Student: The target is a putative transcriptional regulator from Phaeobacter italicus, or possibly one domain of it: MHHDNQAEIKDRLVDIKTVCATLARSRASIYRDIERGDFPRPTKLGHSSRWRLSDLNKIIDPDFPMAA

The starting binder is a nanobody: QVQLVESGGGLVQAGASLRLSCAASGSTGGLRVASMGWYRQAPGKQRELVAAINAGDGTTNYADSVKGRFTISRDRAKNMVYLQMNSLKPEDTAVYYCNFPLLNEYTLEDSWGQGTQVTVSS

Structure prediction before any mutation:
Amino acid sequence: MHHDNQAEIKDRLVDIKTVCATLARSRASIYRDIERGDFPRPTKLGHSSRWRLSDLNKIIDPDFPMAA
Amino acid sequence: QVQLVESGGGLVQAGASLRLSCAASGSTGGLRVASMGWYRQAPGKQRELVAAINAGDGTTNYADSVKGRFTISRDRAKNMVYLQMNSLKPEDTAVYYCNFPLLNEYTLEDSWGQGTQVTVSS
């Protein structure tokens, strides 16, 4: 009873497939921007790269005109 | 909540064109729209990306099978996203869904519409 699934959301990490789908960007363009310093570097988790949602949220510019 | 409603599907012959529309309404609840996209699902297959556009800079990404035939666009003033589908083929037959990924620093969620059927006869 003491472990709620909500606690697991606090520092959510996402993989490159999710980043690409979320931002509508190719893998190549993301890694190019990482090299330029224009995109957050990933954390390695085993053999895969992961990004924090908080880091992705900082670079998203909300210009779709919808009520917040 | 964000509500998405797709329209513009139908039954057409191979070689024809259709334009799908996605009307977005409601509230993001403080989440940010990261991109806007179209997915499709044929019977017995997994849902696949068709086209997507980055909400910030407008960069587009297309599935290889539709490059040169389909064009995604948006009308920011009307909260609309469109998919122009030219040179339709029977293999484009599917239910087409609009999708808006939403996030903040804690949450990633998707808004999905109900879908619109596209059927292309040979």

Where does it sit?

Tutor: Numbering each chain sequentially, it covers the target's Thr22 to Ala24, the helix carrying Leu53 and Asn57, and the tail from Ile60 onward. All structures and binding changes here are computed, not measured.

Student: What would you expect from Ser35Phe in CDR1 with Asn104Asp in CDR3?

Tutor: Expect much weaker binding. Ser35 hydrogen-bonds to the backbone of target Thr22 and rests against Leu23, while Asn104 only grazes the target. The variant has no reliable placement. Phenylalanine may be too bulky, but either mutation could be responsible, so we keep the starting design.

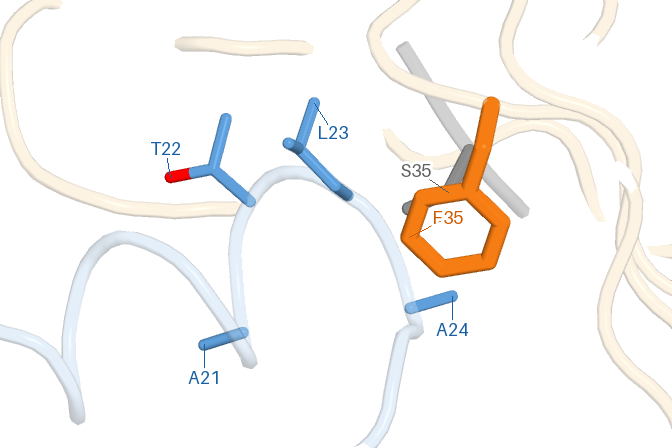
Ser35Phe beside target Ala21 to Ala24, with the old side chain gray, the new one orange and target residues blue. These views use one predicted model apiece and draw its polar contacts as dashes; the text goes by what most predictions agree on, which may be fewer bonds.

Student: Do Asn54Val and Asn61Lys, both in CDR2, favour or disfavour binding?

Tutor: Neither, by prediction. Position 54 trades a hydrogen bond to the target's Leu23 backbone for packing against Ala24 and Arg25, perhaps an even exchange. Position 61 stays peripheral. Neither mutation is kept.

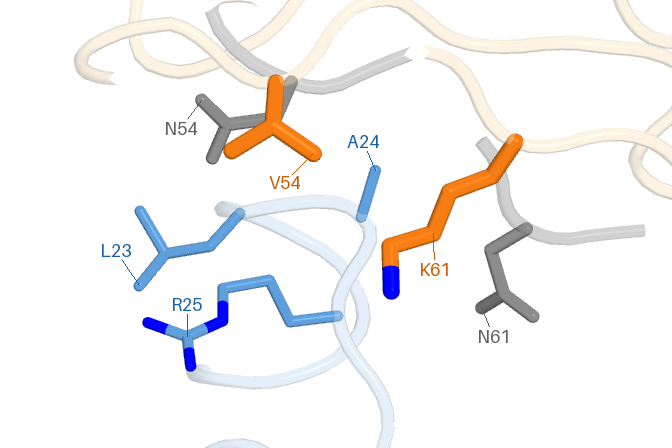
Asn54Val and Asn61Lys with target Leu23, Ala24 and Arg25.

Student: What happens to affinity with Met36Ala, in CDR1?

Tutor: Predicted affinity rises. Both side chains touch target Phe64, but now framework Arg74 also meets that ring, and framework Asn79 reaches target Met66. The smaller residue may let the tail settle closer. This becomes the working design.

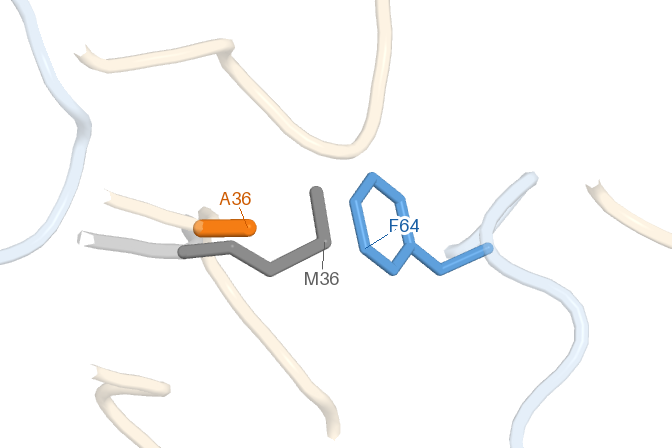
Met36Ala with target Phe64.

Student: What would you expect from Thr59Glu, in CDR2?

Tutor: Expect roughly unchanged binding. Threonine only brushes target Ala24, whereas glutamate forms a salt bridge with target Arg25. Pairing charges may barely repay the cost of taking them out of water. Thr59 stays.

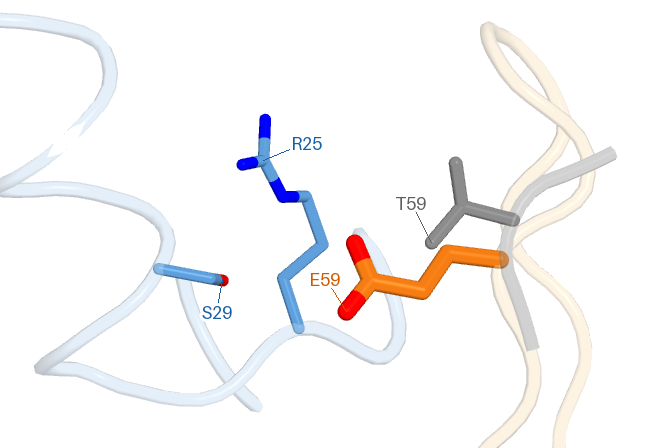
Thr59Glu with target Arg25 and Ser29.

Student: Does Ala55Val, also in CDR2, favour binding?

Tutor: It strongly disfavours it in the model. Ala55 lies against target Phe64, and with valine no convincing complex emerges. There is probably too little room for a branched side chain, so alanine stays.

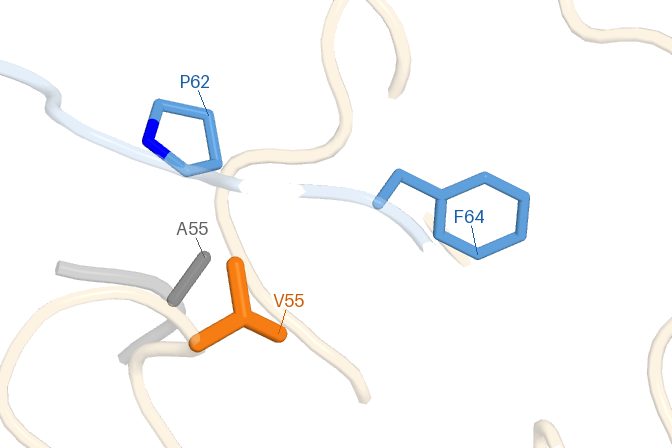
Ala55Val with target Pro62 and Phe64.

Student: What happens with Tyr106Leu, in CDR3?

Tutor: Predicted affinity falls sharply. Tyrosine lies against the target's Ile9 and Lys10, while leucine finds no lasting contact. The broad ring seems to reach this loop in a way leucine cannot, and we retain it.

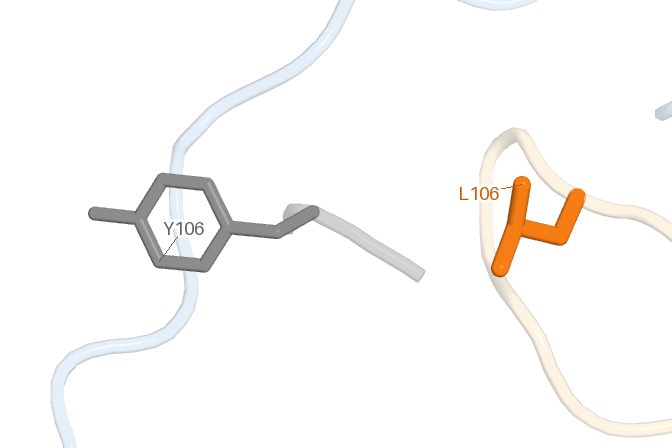
Tyr106Leu, with the old binder laid onto the new pose and no target residue near enough to draw.

Student: What would you expect from Asn54Asp with Gly56Lys, in CDR2?

Tutor: Expect stronger binding. Asp54 replaces the hydrogen bond to target Leu23 with a salt bridge to Arg25. Gly56 hardly meets the target, but lysine forms a salt bridge with its Asp33, hydrogen-bonds to the Asp38 backbone and packs against Phe39 and Ile59. Binder Ala55 also gains a backbone hydrogen bond with target Asp61. These gains apparently outweigh placing lysine near the positive Arg25. Both mutations enter the working design, though this variant cannot divide the credit.

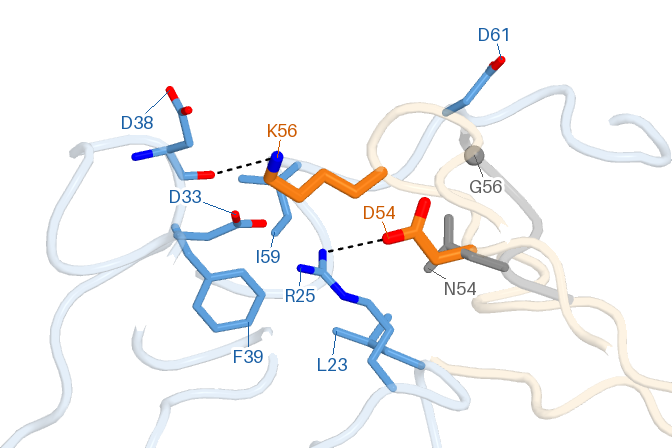
Asn54Asp and Gly56Lys with target Arg25, Asp33, Asp38, Phe39 and Ile59.

Student: Does Pro101Trp, in CDR3, favour or disfavour binding?

Tutor: It is predicted to favour binding. Proline touches target Thr22; tryptophan covers both Ala21 and Thr22 and hydrogen-bonds to the Ala21 backbone. A broad ring with its own hydrogen-bond donor plausibly suits this helix end. Trp101 joins the working design.

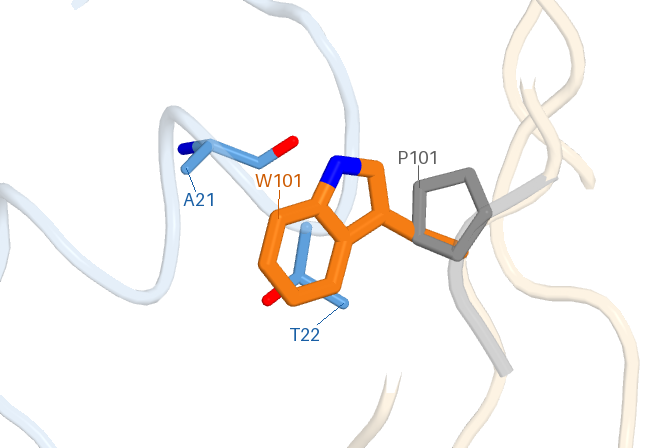
Pro101Trp with target Ala21 and Thr22.

Student: What happens with Leu108Ile, further along CDR3?

Tutor: Computed affinity holds steady. Both pack against target Leu53, which seems to accept either shape of this medium-sized hydrophobic side chain. Leu108 stays.

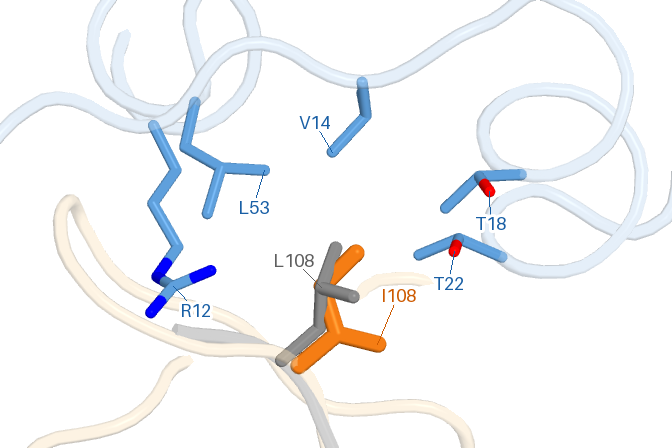
Leu108Ile with target Leu53, Thr18 and Thr22.

Student: What would you expect from the same swap elsewhere in CDR3, Leu103Ile?

Tutor: Expect weaker binding. Leucine nestles against the target's Leu56, Asn57 and Ile60. Isoleucine keeps Leu56 but shifts toward Leu53, losing the others. Branching closer to the backbone probably fits this spot less well, so we keep leucine.

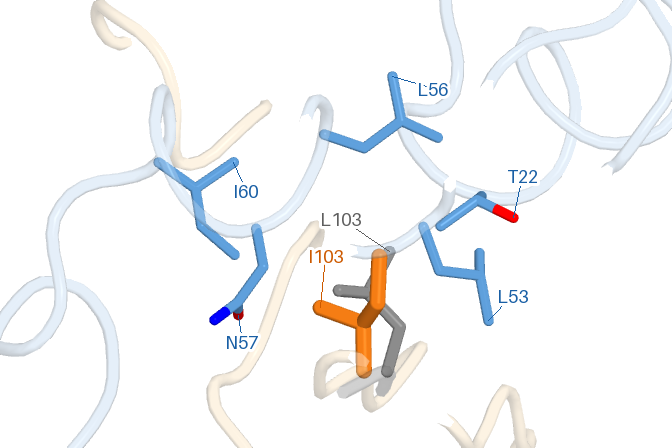
Leu103Ile with target Leu53, Leu56, Asn57 and Ile60.

Student: Does Leu108Trp favour or disfavour binding?

Tutor: The prediction goes heavily against it. Leucine sits against target Leu53, but with tryptophan the binder has no dependable position. Since isoleucine is tolerated, the likely problem is size. Leu108 remains.

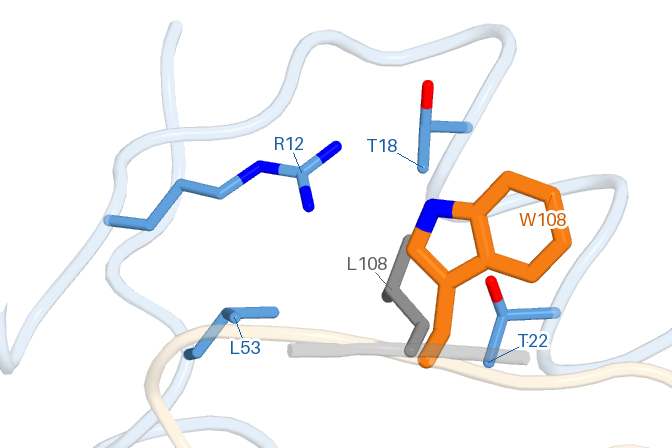
Leu108Trp laid onto the earlier design's pose, with target Arg12, Thr18, Thr22 and Leu53.

Student: What happens with Ala34Leu in CDR1 plus Glu105Leu in CDR3?

Tutor: Predicted affinity drops steeply. Ala34 just skims the target's Thr22, Leu23 and Ile60. Glu105 packs against target Lys10 and Ser54 and makes a backbone hydrogen bond with Asp11. The variant cannot be placed with confidence, and the pairing hides which mutation is at fault. Neither is carried forward.

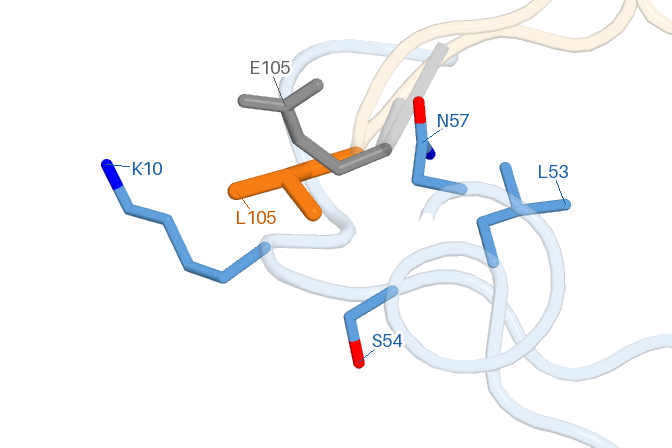
Glu105Leu with target Lys10, Leu53, Ser54 and Asn57.

Student: What would you expect from Trp101Leu?

Tutor: Expect far weaker binding. Leucine has neither the flat ring that covers target Ala21 and Thr22 nor a donor for the hydrogen bond, and the complex becomes uncertain. Even proline allows a defined pose, so leucine's shape may also fit badly. Trp101 stays.

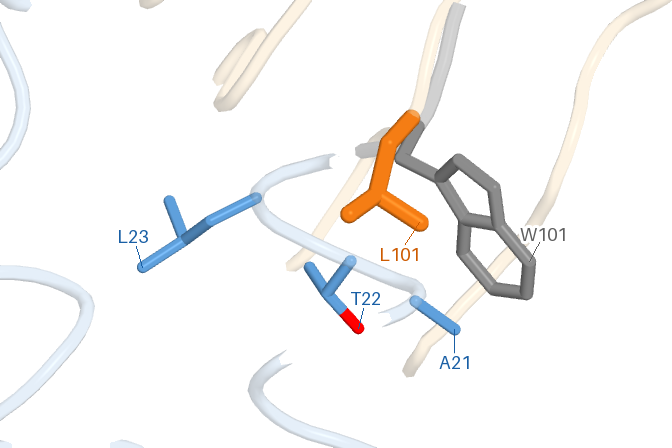
Trp101Leu laid onto the earlier design's pose, with target Ala21, Thr22 and Leu23.

Student: Does reverting Lys56Gly favour or disfavour binding?

Tutor: It greatly disfavours modelled binding. The links to the target's Asp33, Asp38, Phe39 and Ile59 vanish, leaving glycine faintly touching Asp61 and Asp63. Asp54 is still present, so this isolates the lysine as important to the working design, and it stays.

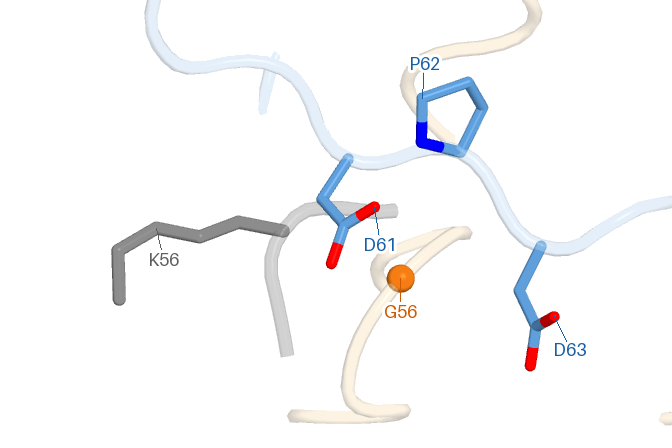
Lys56Gly, with the old binder laid onto the new pose, and target Asp61, Pro62 and Asp63.

Student: What happens with Ala34Leu alone?

Tutor: Predicted affinity falls a long way. Leucine packs against target Leu23 and Ile60, which alanine only skims, but binder Asp54 loses its packing on Leu23 and Arg25, and binder Val33 leaves target Pro65. The extra bulk may displace its neighbours, so Ala34 stays. This could account for the earlier pair's result, leaving Glu105Leu unresolved.

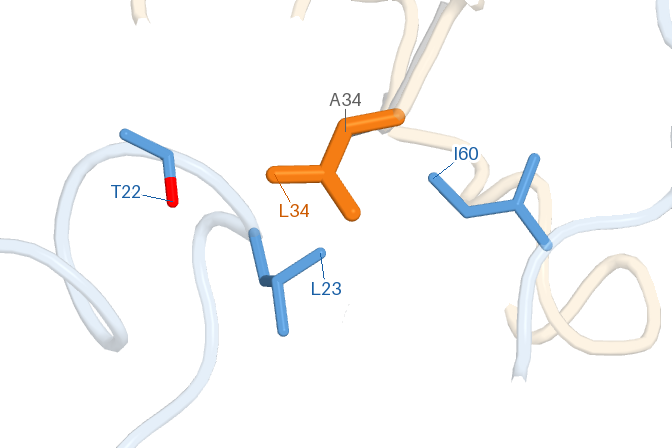
Ala34Leu with target Thr22, Leu23 and Ile60.

Student: What would you expect from Leu103Thr?

Tutor: Expect weaker binding. Leucine's packing against target Leu56, Asn57 and Ile60 gives way to glancing contacts, and new hydrogen bonds from binder residues 104 to 106 apparently do not compensate. Threonine branches early like isoleucine, and is smaller and more polar. We keep Leu103.

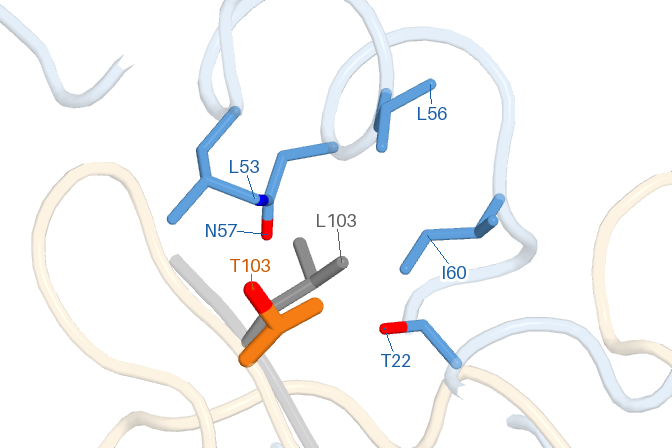
Leu103Thr with target Leu53, Leu56, Asn57 and Ile60.

Student: Does Lys56Gln favour or disfavour binding?

Tutor: It strongly disfavours predicted binding. Glutamine still touches target Ile59 and hydrogen-bonds to Arg25, removing the charge repulsion, but loses Asp33, Asp38 and Phe39. Together with glycine, this suggests the site needs lysine's positive charge and reach. Lys56 remains.

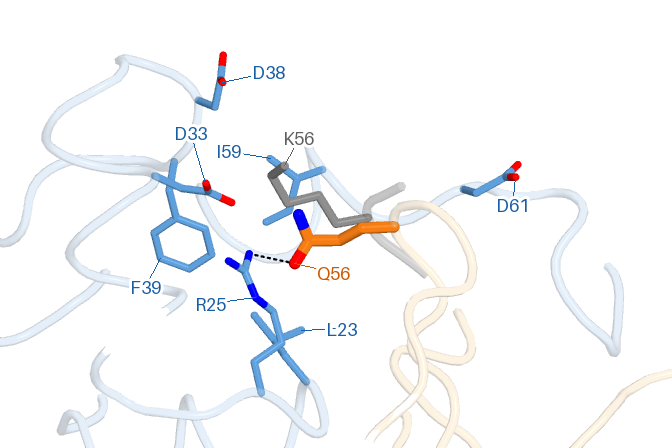
Lys56Gln with target Arg25, Asp33, Asp38, Phe39 and Ile59.

Student: What happens with Ser35Thr?

Tutor: Computed affinity falls sharply. Threonine keeps serine's hydrogen bond to target Thr22 and its contact with Leu23, so the local contacts do not explain it. However, binder Asp54 loses its salt bridge to target Arg25 and its packing there. The added methyl may shift the fit, and Ser35 stays.

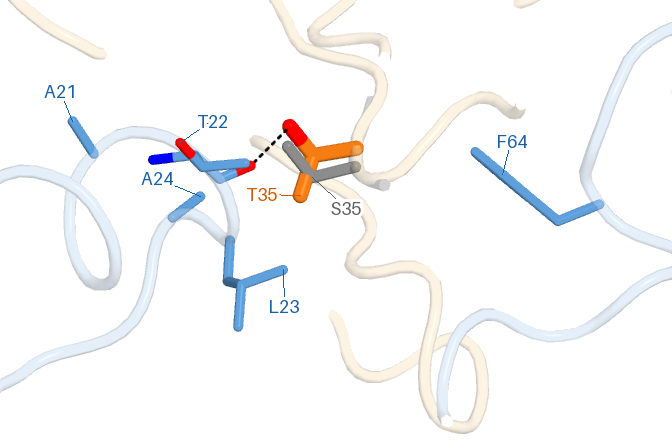
Ser35Thr with target Ala21 to Ala24 and Phe64.

Student: Which design is best overall?

Tutor: The one carrying Met36Ala, Asn54Asp, Gly56Lys and Pro101Trp. It has a confidently modelled interface and is predicted to bind far better than the start: QVQLVESGGGLVQAGASLRLSCAASGSTGGLRVASAGWYRQAPGKQRELVAAIDAKDGTTNYADSVKGRFTISRDRAKNMVYLQMNSLKPEDTAVYYCNFWLLNEYTLEDSWGQGTQVTVSS

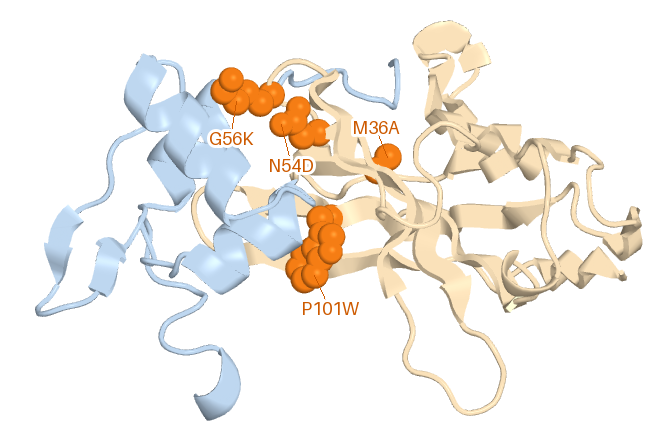
The final complex, with the target pale blue, the binder pale orange and side chains that differ from the start as orange spheres.

Student: So what does this target want from a binder?

Tutor: The predictions favour lysine at binder position 56, reaching the target's Asp33 and Asp38. Its partner Asp54 pairs with target Arg25, though its separate contribution is unknown. In CDR3, they favour tryptophan at 101 over target Ala21 and Thr22, leucine at 103 against target Leu56 and Ile60, tyrosine at 106 beside target Lys10, and leucine or isoleucine at 108 against target Leu53.

Elsewhere they favour small side chains: Ala34 and Ser35 near target Thr22 and Leu23, and Ala36 and Ala55 against target Phe64. Avoid enlarging those, putting tryptophan at 108, branching early at 103, or replacing the rings at 101 and 106 with leucine. An added contact alone is not enough: the salt bridge from position 59 brings no predicted gain, and extra packing at 34 comes with a large predicted loss.